A phenylalanine on a surface loop, with a leucine and an isoleucine on nearby strands, marks this binding site on the molybdopterin synthase sulfur carrier subunit of Loigolactobacillus. The binder is an antibody Fv.

Target sequence: MFTVKLFAVLAEQVAQNEVQLPLKTPITAATVKQAMAKKFPQTTPVLTDCLVAVNQTFVTDESFQPEEVREVALIPPVSGG

Starting design: VH: QVQLQESGPGLVKPSETLSLTCTVSGFTSEDEAVHWVRQAPGKGLEWLGVIYVIGIHGYNTPFTSRLTISVDTSKNQFSLKLSSVTAADTAVYYCARQDGSDNFHWGQGTLVTVSS VL: EIVLTQSPDFQSVTPKEKVTITCRASQSVSNYLHWYQQKPDQSPKLLIKHATTLVSGIPSRFSGSGSGTDFTLTINSLEAEDAATYYCQQLHGLPFTFGQGTKLEIK

Modelled complex:
């Protein structure tokens, strides 16, 4: 189980600023989003465009082993009105 | 009023480290960020990196080995360090605040010249 | 990396005419595209956010359209003060790249 910090519309949709997710090995931006969508299906439309950070750095294609990950964040892109 | 002010030395010698500070008037939420952008004389805008108030950051790929962007929220200061500079790093450097409504507020920019 | 290609690179225009500037992304950026105006020796100024939203204080002659990969900035009656360089920027994915710029001059 990993702590995933949520911001903006994601935090609102879940009514929490952080959640616990079972992350699959290897840990990637895609697997974080998959775990989030599975636990909180209402977030799925927003997750498509979210940015993922691991250990306070935005990631794109990198993969991580569980022992490398201290924290994860999901940052939705700001959408127009 | 939101104000951004870049400060730092205007002249840096080759191979040294360029250091800039951007002071930003108060933040209203955790989802605000500061971007660093530069513009070489007569050229277009080049995005360097971003740091969010919460410390999450990312850099443009060519700069990952030389660039450090940081924040000190107690001082409302954002810092940029670019190591091992060359003449190609001569540019006007901007900081830009991304507020919680995705408006961008730009500083005035500061020219940094890399010359021996 | 998402490449933004603007068209044209340069345009000489007559006041009162309609001006169209395009920005094409190498992959979808949804609506996460901003338009900026930069006058000589000045900082960029945000005109349009999220492809279509006019920023408060920007004249209504400016408008933005598009989504996905093809975006347009329109100036519906050019004024002399609109002579500037215009940039698009995508905020969909890192790095948050800019287009190469479009310079407008007055004939």
């Amino acid at each position: 189980m990993f702590t995933v910090k949520l911001f903006a519309v994601l935090a609102e949709q879940v009514a929490q600023n952080e959640v616990q997710l079972p992350l699959k090995t290897p840990i990637t931006a895609a697997t974080v989003k998959q775990a989030m969508a599975k636990k909180f299906p209402q977030t799925t439309p927003v997750l498509t465009d979210c940015l993922v950070a691991v250990n306070q750095t935005f990631v794109t294609d990198e993969s991580f082993q569980p022992e490398e990950v201290r924290e994860v964040a999901l940052i939705p892109p700001v959408s127009g009105g | 009023q939101v104000q951004l002010q870049e400060s730092g030395p205007g002249l840096v010698k080759p191979s040294e480290t360029l250091s800039l500070t951007c002071t930003v008037s108060g933040f209203t939420s955790e989802d605000e960020a500061v971007h660093w952008v530069r513009q070489a004389p007569g050229k277009g805008l080049e995005w360097l990196g971003v740091i969010y108030v919460i410390g999450i950051h990312g850099y443009n790929t060519p700069f990952t080995s030389r660039l450090t962007i940081s924040v000190d929220t107690s001082k409302n200061q954002f810092s940029l360090k670019l190591s091992s500079v060359t003449a190609a790093d001569t540019a006007v450097y901007y900081c830009a605040r991304q507020d919680g409504s995705d408006n961008f507020h730009w500083g005035q920019g500061t020219l940094v010249t890399v010359s021996s | 990396e998402i490449v933004l290609t603007q068209s044209p690179d340069f345009q000489s225009v007559t006041p009162k005419e309609k001006v169209t500037i395009t920005c094409r992304a190498s992959q979808s950026v949804s609506n996460y595209l901003h338009w900026y105006q930069q006058k000589p020796d000045q900082s960029p100024k945000l005109l349009i956010k999220h492809a279509t939203t006019l920023v408060s204080g920007i004249p209504s002659r400016f408008s933005g359209s598009g989504s996905g990969t093809d975006f347009t900035l329109t100036i519906n009656s050019l004024e002399a003060e609109d002579a500037a360089t215009y940039y698009c920027q995508q905020l969909h994915g890192l790095p948050f790249t800019f287009g190469q710029g479009t310079k407008l001059e007055i004939k």

All structures and outcomes here come from a structure prediction model, so real binding may differ. Antibody residues are marked heavy or light and numbered sequentially along each chain, not by an antibody scheme. Each mutant is made from the current lead, initially the starting design, and compared with it.

## Heavy V50W

Heavy Val50, in CDR-H2, only grazes that phenylalanine, target Phe58. What does tryptophan do here?

Prediction: The mutant ranks far worse. It cannot be placed on the target with confidence, which suggests there is too little room for so large a ring.

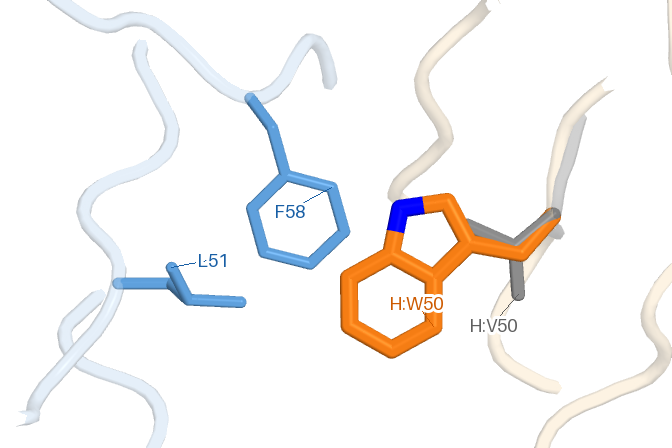
Heavy V50W with target Leu51 and Phe58, showing the old side chain in gray, the new one in orange and target residues in blue. These views use one predicted model apiece and draw its polar contacts as dashes; the text counts only contacts that most of the models share.

## Light H92K

How does lysine compare with histidine at light position 92, in CDR-L3?

Prediction: It is expected to enhance affinity, and the mutant becomes the current lead. A hydrogen bond to Asp49, on a target helix, becomes a salt bridge. Lysine's dependable positive charge probably suits this carboxylate better than a mostly neutral histidine does.

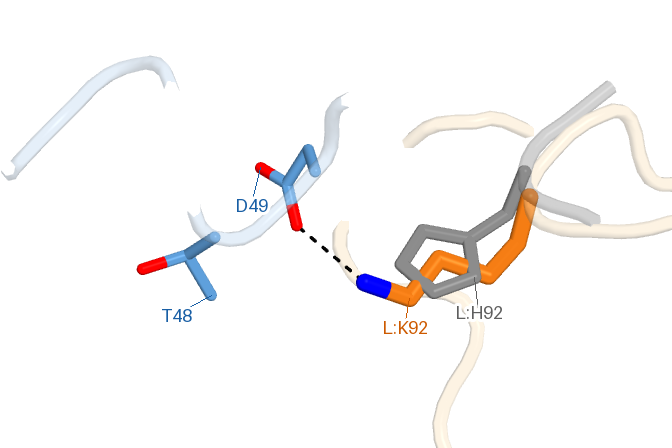
Light H92K with target Thr48 and Asp49.

## Heavy G58I and G100L

What happens when heavy Gly58, in CDR-H2, becomes isoleucine and heavy Gly100, in CDR-H3, becomes leucine?

Prediction: The pair is predicted to be very harmful. The glycines lie at the edge of target Phe58 and Val78 respectively, and the mutant has no reliable binding arrangement. Crowding is plausible at either position.

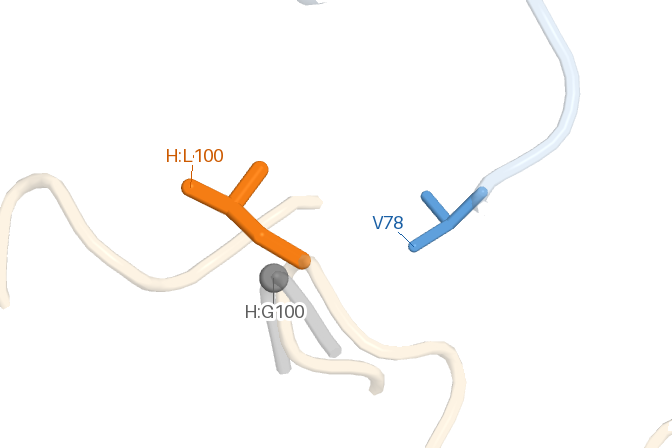
Heavy G100L near target Val78, with the mutant laid onto the earlier design's pose.

## Heavy G55L and G58D

How does CDR-H2 respond to leucine in place of heavy Gly55 and aspartate in place of heavy Gly58?

Prediction: This mutant ranks far worse. The glycines brush target Gln56 and Phe58, and without them the antibody's placement is uncertain. The loop may need glycine's small size or backbone freedom at one or both positions.

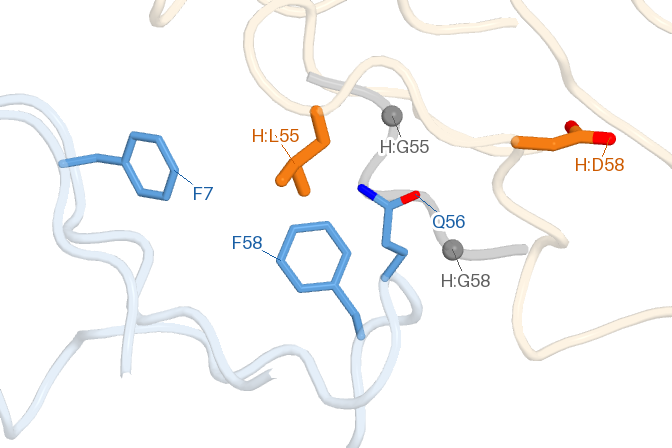
Heavy G55L and G58D near target Phe7, Gln56 and Phe58, laid onto the earlier design's pose.

## Heavy I54V and light K92G

What follows from shortening heavy Ile54, in CDR-H2, to valine and light Lys92 to glycine?

Prediction: The replacements are expected to reduce affinity. Valine keeps isoleucine's packing against target Phe7 and its backbone hydrogen bond to target Gln56. Glycine gives up the salt bridge to target Asp49, and light Leu94 loses contact with target Leu51. The light chain losses seem the likelier cause, though neither replacement is tested alone.

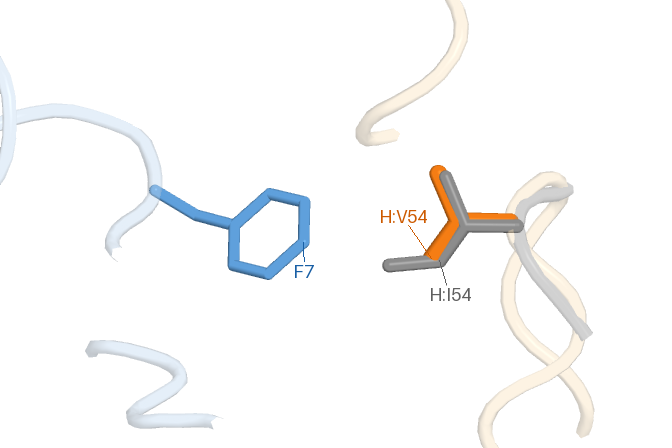
Heavy I54V with target Phe7.

## Heavy H57N

What if heavy His57, in CDR-H2, becomes the smaller but still polar asparagine?

Prediction: The mutant ranks far worse. Histidine pairs its backbone with those of target Gln56 and Phe58, whereas the mutant yields no trustworthy complex. The contacts do not explain so large an effect.

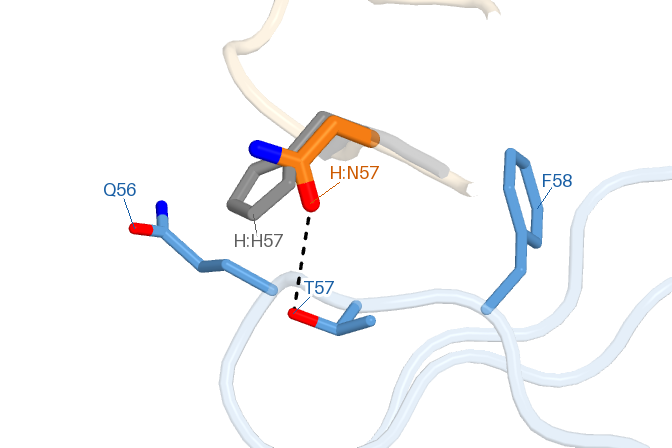
Heavy H57N with target Gln56, Thr57 and Phe58.

## Heavy G100A

What does adding a single methyl group to heavy Gly100 do?

Prediction: Alanine is predicted to be harmful. Like glycine, it scarcely reaches target Val78, so the contacts offer no explanation.

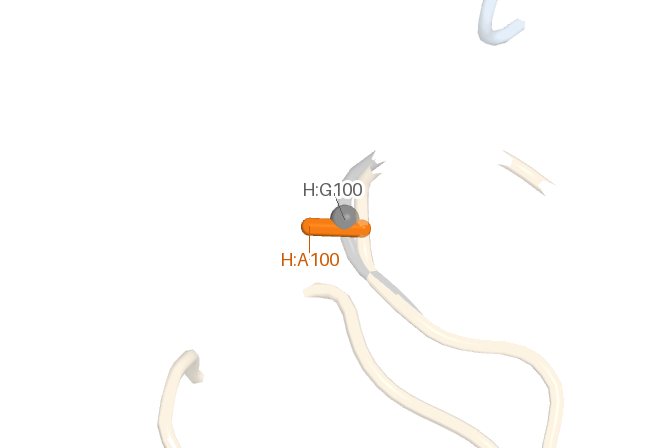
Heavy G100A, with no target residue close enough to be drawn.

## Heavy D102G

How does the antibody fare when heavy Asp102, in CDR-H3, becomes glycine?

Prediction: It ranks better, and this replacement joins light H92K in the current lead. Aspartate rests against target Val78, while glycine hardly meets it. Holding a charge against a nonpolar side chain may cost more than the contact is worth.

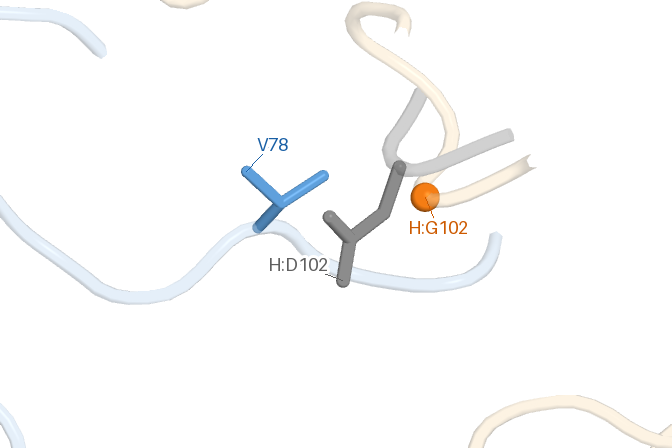
Heavy D102G with target Val78.

## Heavy Y52W

What comes of exchanging heavy Tyr52, in CDR-H2, for the larger tryptophan?

Prediction: Affinity is expected to be sharply reduced. Both rings lie against target Phe58 and Ile75, but hydrogen bonds disappear from heavy His57 to target Thr57 and from light His50 to the backbone of target Val78. The extra bulk may shift how the antibody sits.

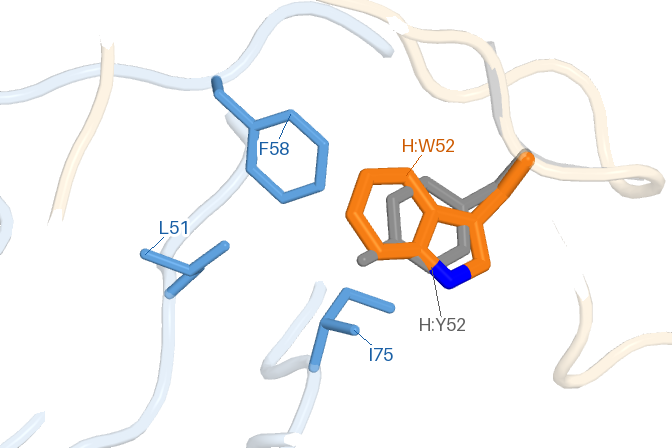
Heavy Y52W with target Leu51, Phe58 and Ile75.

## Light L94E

What if light Leu94, in CDR-L3, becomes glutamate?

Prediction: The replacement is predicted to be very harmful. Leucine covers target Leu51 and Phe58, while glutamate keeps only the latter, and heavy His57 loses its bond to target Thr57. A carboxylate is probably a poor partner for this hydrophobic patch.

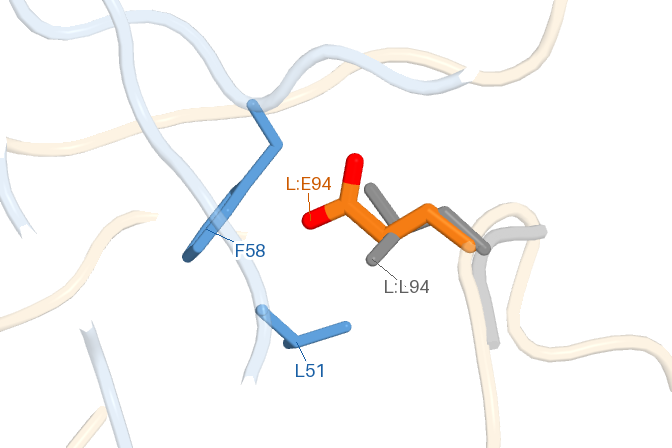
Light L94E with target Leu51 and Phe58.

## Heavy H57V

How does the branched, nonpolar valine compare with heavy His57?

Prediction: It is predicted to be harmless, ranking about the same, and is not carried forward. Backbone pairing with target Gln56 and Phe58 survives, and packing against target Thr57 replaces the hydrogen bond to it. The histidine ring thus seems dispensable. Valine favors an extended backbone more than asparagine does, which may explain their different outcomes.

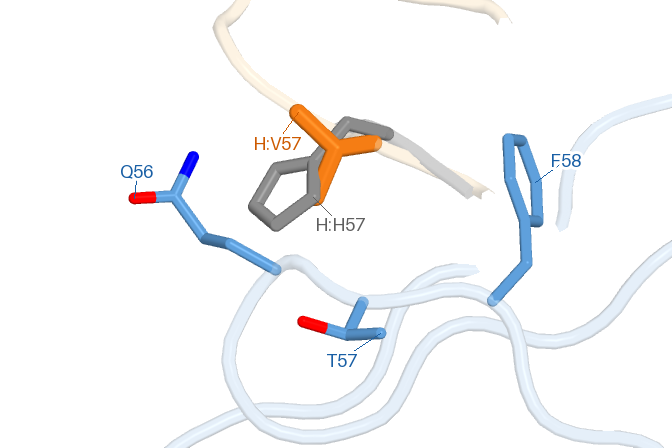
Heavy H57V with target Gln56, Thr57 and Phe58.

## Light H50N

What does asparagine do in place of light His50, in CDR-L2?

Prediction: The ranking is essentially unchanged, and the current lead keeps histidine. That residue hydrogen bonds to the backbone of target Val78 and Gly80 and lies against Ser79 and Gly80, whereas asparagine only skims this stretch. These contacts with the target's tail apparently add little.

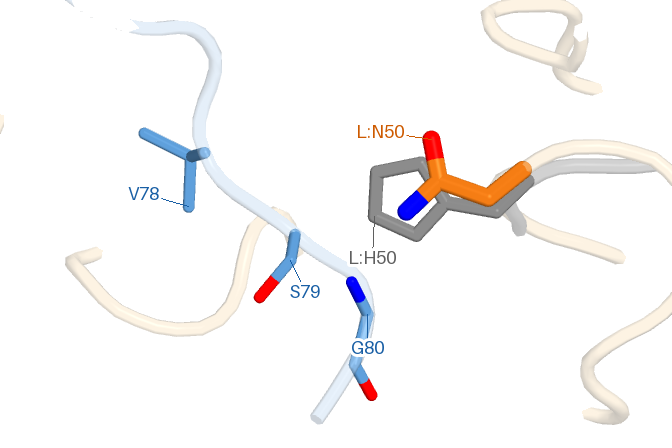
Light H50N with target Val78, Ser79 and Gly80.

## Heavy G100A and light L94F

What happens when alanine at heavy position 100 is paired with phenylalanine at light position 94?

Prediction: The mutant ranks worse. Alanine stays at the fringe of target Val78. Phenylalanine keeps target Phe58 but trades Leu51 for Thr60, while light Phe96 picks up target Leu51 and heavy His57 loses its bond to target Thr57. Since the alanine ranks worse alone, the phenylalanine's own effect is unclear.

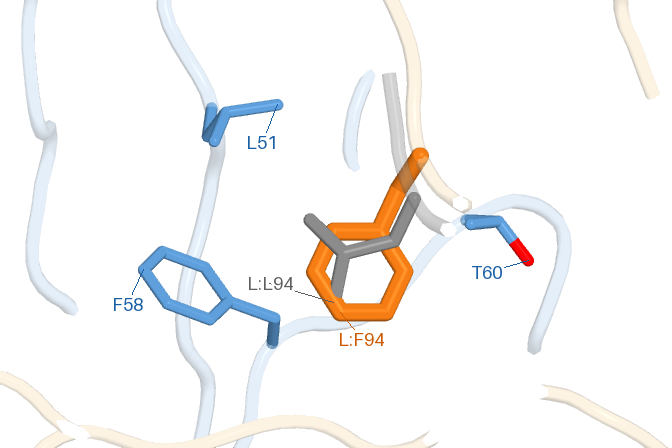
Light L94F with target Leu51, Phe58 and Thr60.

## Heavy G100N and S101N

How does CDR-H3 respond when heavy Gly100 and Ser101 both become asparagine?

Prediction: The pair is predicted to be neutral and is not kept. Both positions remain marginal to target Val78, and heavy residue 101 still brushes target Ser79 but no longer Gly80. Asparagine is larger than alanine, so size alone seems not to govern heavy position 100.

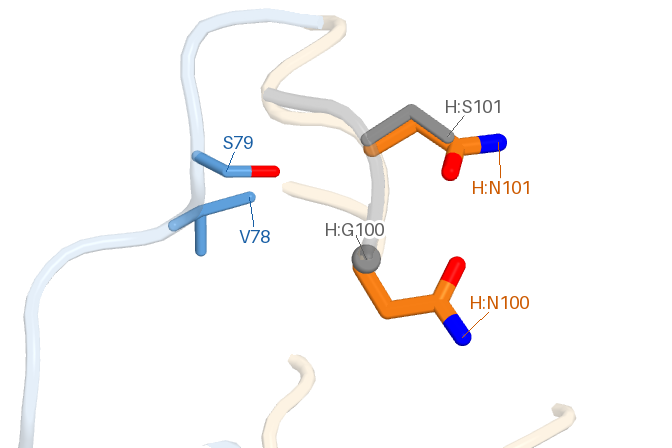
Heavy G100N and S101N with target Val78 and Ser79.

## Heavy I56P

What does proline do in place of heavy Ile56, in CDR-H2?

Prediction: It is expected to reduce affinity. Proline still nestles among target Ala53, Gln56, Phe58 and Ile75, but heavy Ile54 loses its backbone hydrogen bond to target Gln56. The ring restricts backbone angles and may bend the loop out of alignment.

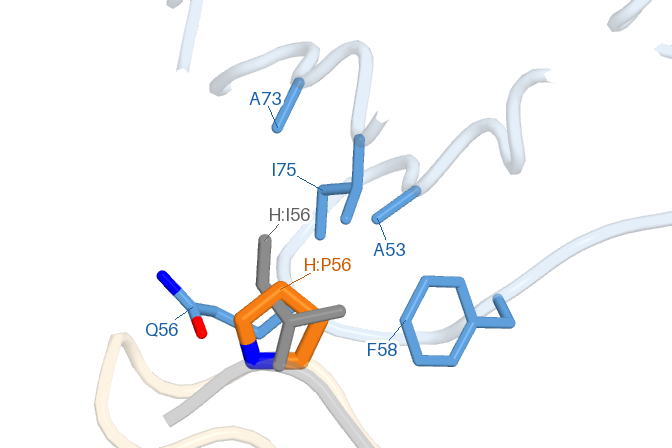
Heavy I56P with target Ala53, Gln56, Phe58, Ala73 and Ile75.

## Heavy D31L and light Y32I

What if heavy Asp31, in CDR-H1, becomes leucine while light Tyr32, in CDR-L1, becomes isoleucine?

Prediction: The mutant ranks far better, and both replacements enter the current lead. Where aspartate barely reaches target Ala8, leucine settles against target Phe7, Ile75 and Pro76. Isoleucine stays against target Asp49 but gives up tyrosine's hydrogen bond to it and the contact with target Pro77.

Elsewhere, light Ser30 gains a hydrogen bond to target Asp49, light Lys92 bonds to the backbone of target Thr48, and light Phe96 meets target Leu51, while light His50 no longer rests on target Gly80. Both the new hydrophobic burial and the light chain's adjustments may contribute, and their shares cannot be separated.

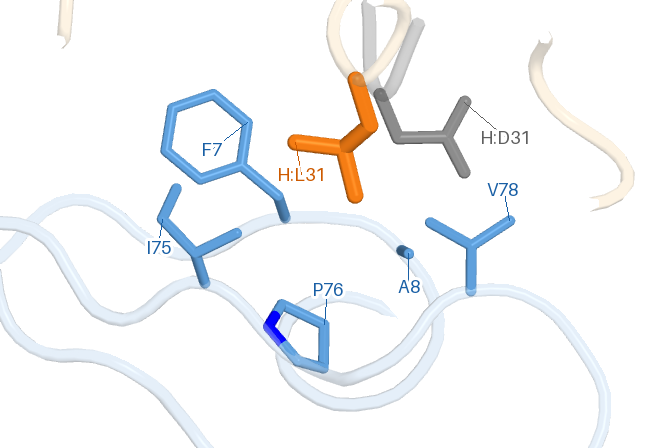
Heavy D31L with target Phe7, Ala8, Ile75, Pro76 and Val78.

## Heavy Y52W and I56M

How does tryptophan at heavy position 52 fare alongside a flexible methionine at heavy position 56?

Prediction: The combination is predicted to be very harmful. Tryptophan adds target Leu51 to tyrosine's contacts, methionine trades target Ile75 for Ala73, and heavy Val50 loses its packing against target Phe58. Tryptophan alone ranks far worse in an earlier lead, so it may account for much of this result.

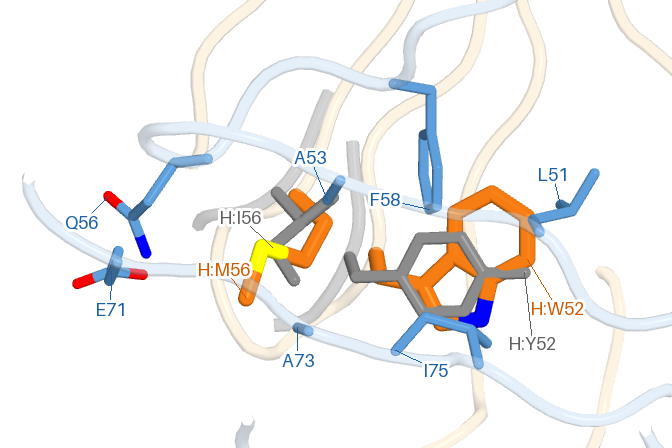
Heavy Y52W and I56M with target residues including Leu51, Phe58, Ala73 and Ile75.

## What this target wants

The best design carries heavy D31L and D102G with light Y32I and H92K. It ranks far better than the start, and its interface is predicted with confidence.

Final design: VH: QVQLQESGPGLVKPSETLSLTCTVSGFTSELEAVHWVRQAPGKGLEWLGVIYVIGIHGYNTPFTSRLTISVDTSKNQFSLKLSSVTAADTAVYYCARQDGSGNFHWGQGTLVTVSS VL: EIVLTQSPDFQSVTPKEKVTITCRASQSVSNILHWYQQKPDQSPKLLIKHATTLVSGIPSRFSGSGSGTDFTLTINSLEAEDAATYYCQQLKGLPFTFGQGTKLEIK

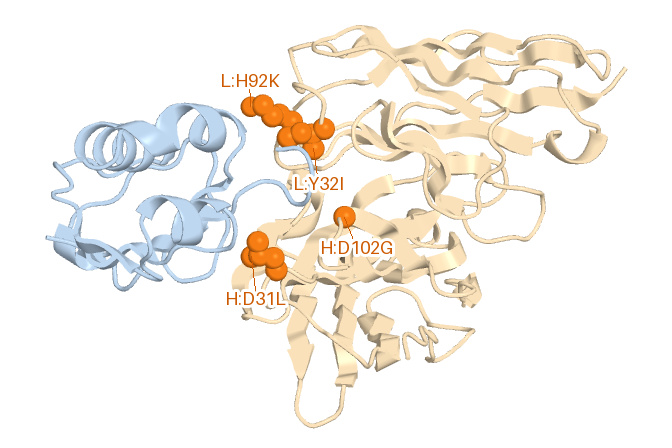
The final complex, with the target pale blue, the antibody pale orange and side chains that differ from the start as orange spheres.

The predictions favor closely fitted hydrophobic cover for target Phe58, Ile75 and Leu51, supplied by heavy Val50, Tyr52 and Ile56 and light Leu94 and Phe96. Beside this patch, heavy positions 54 and 57 make backbone hydrogen bonds to the target's Gln56 to Phe58 loop, with histidine or valine serving at 57.

They also favor lysine at light position 92, opposite target Asp49, and glycine over aspartate at heavy position 102, near target Val78. Leucine at heavy position 31, reaching target Phe7 and Pro76, is favored together with isoleucine at light position 32.

The predictions argue against tryptophan at heavy position 50 or 52, proline at heavy 56, asparagine at heavy 57, alanine at heavy 100 and glutamate at light 94. Heavy Gly55 and Gly58 seem best left alone, though that evidence comes only from paired replacements.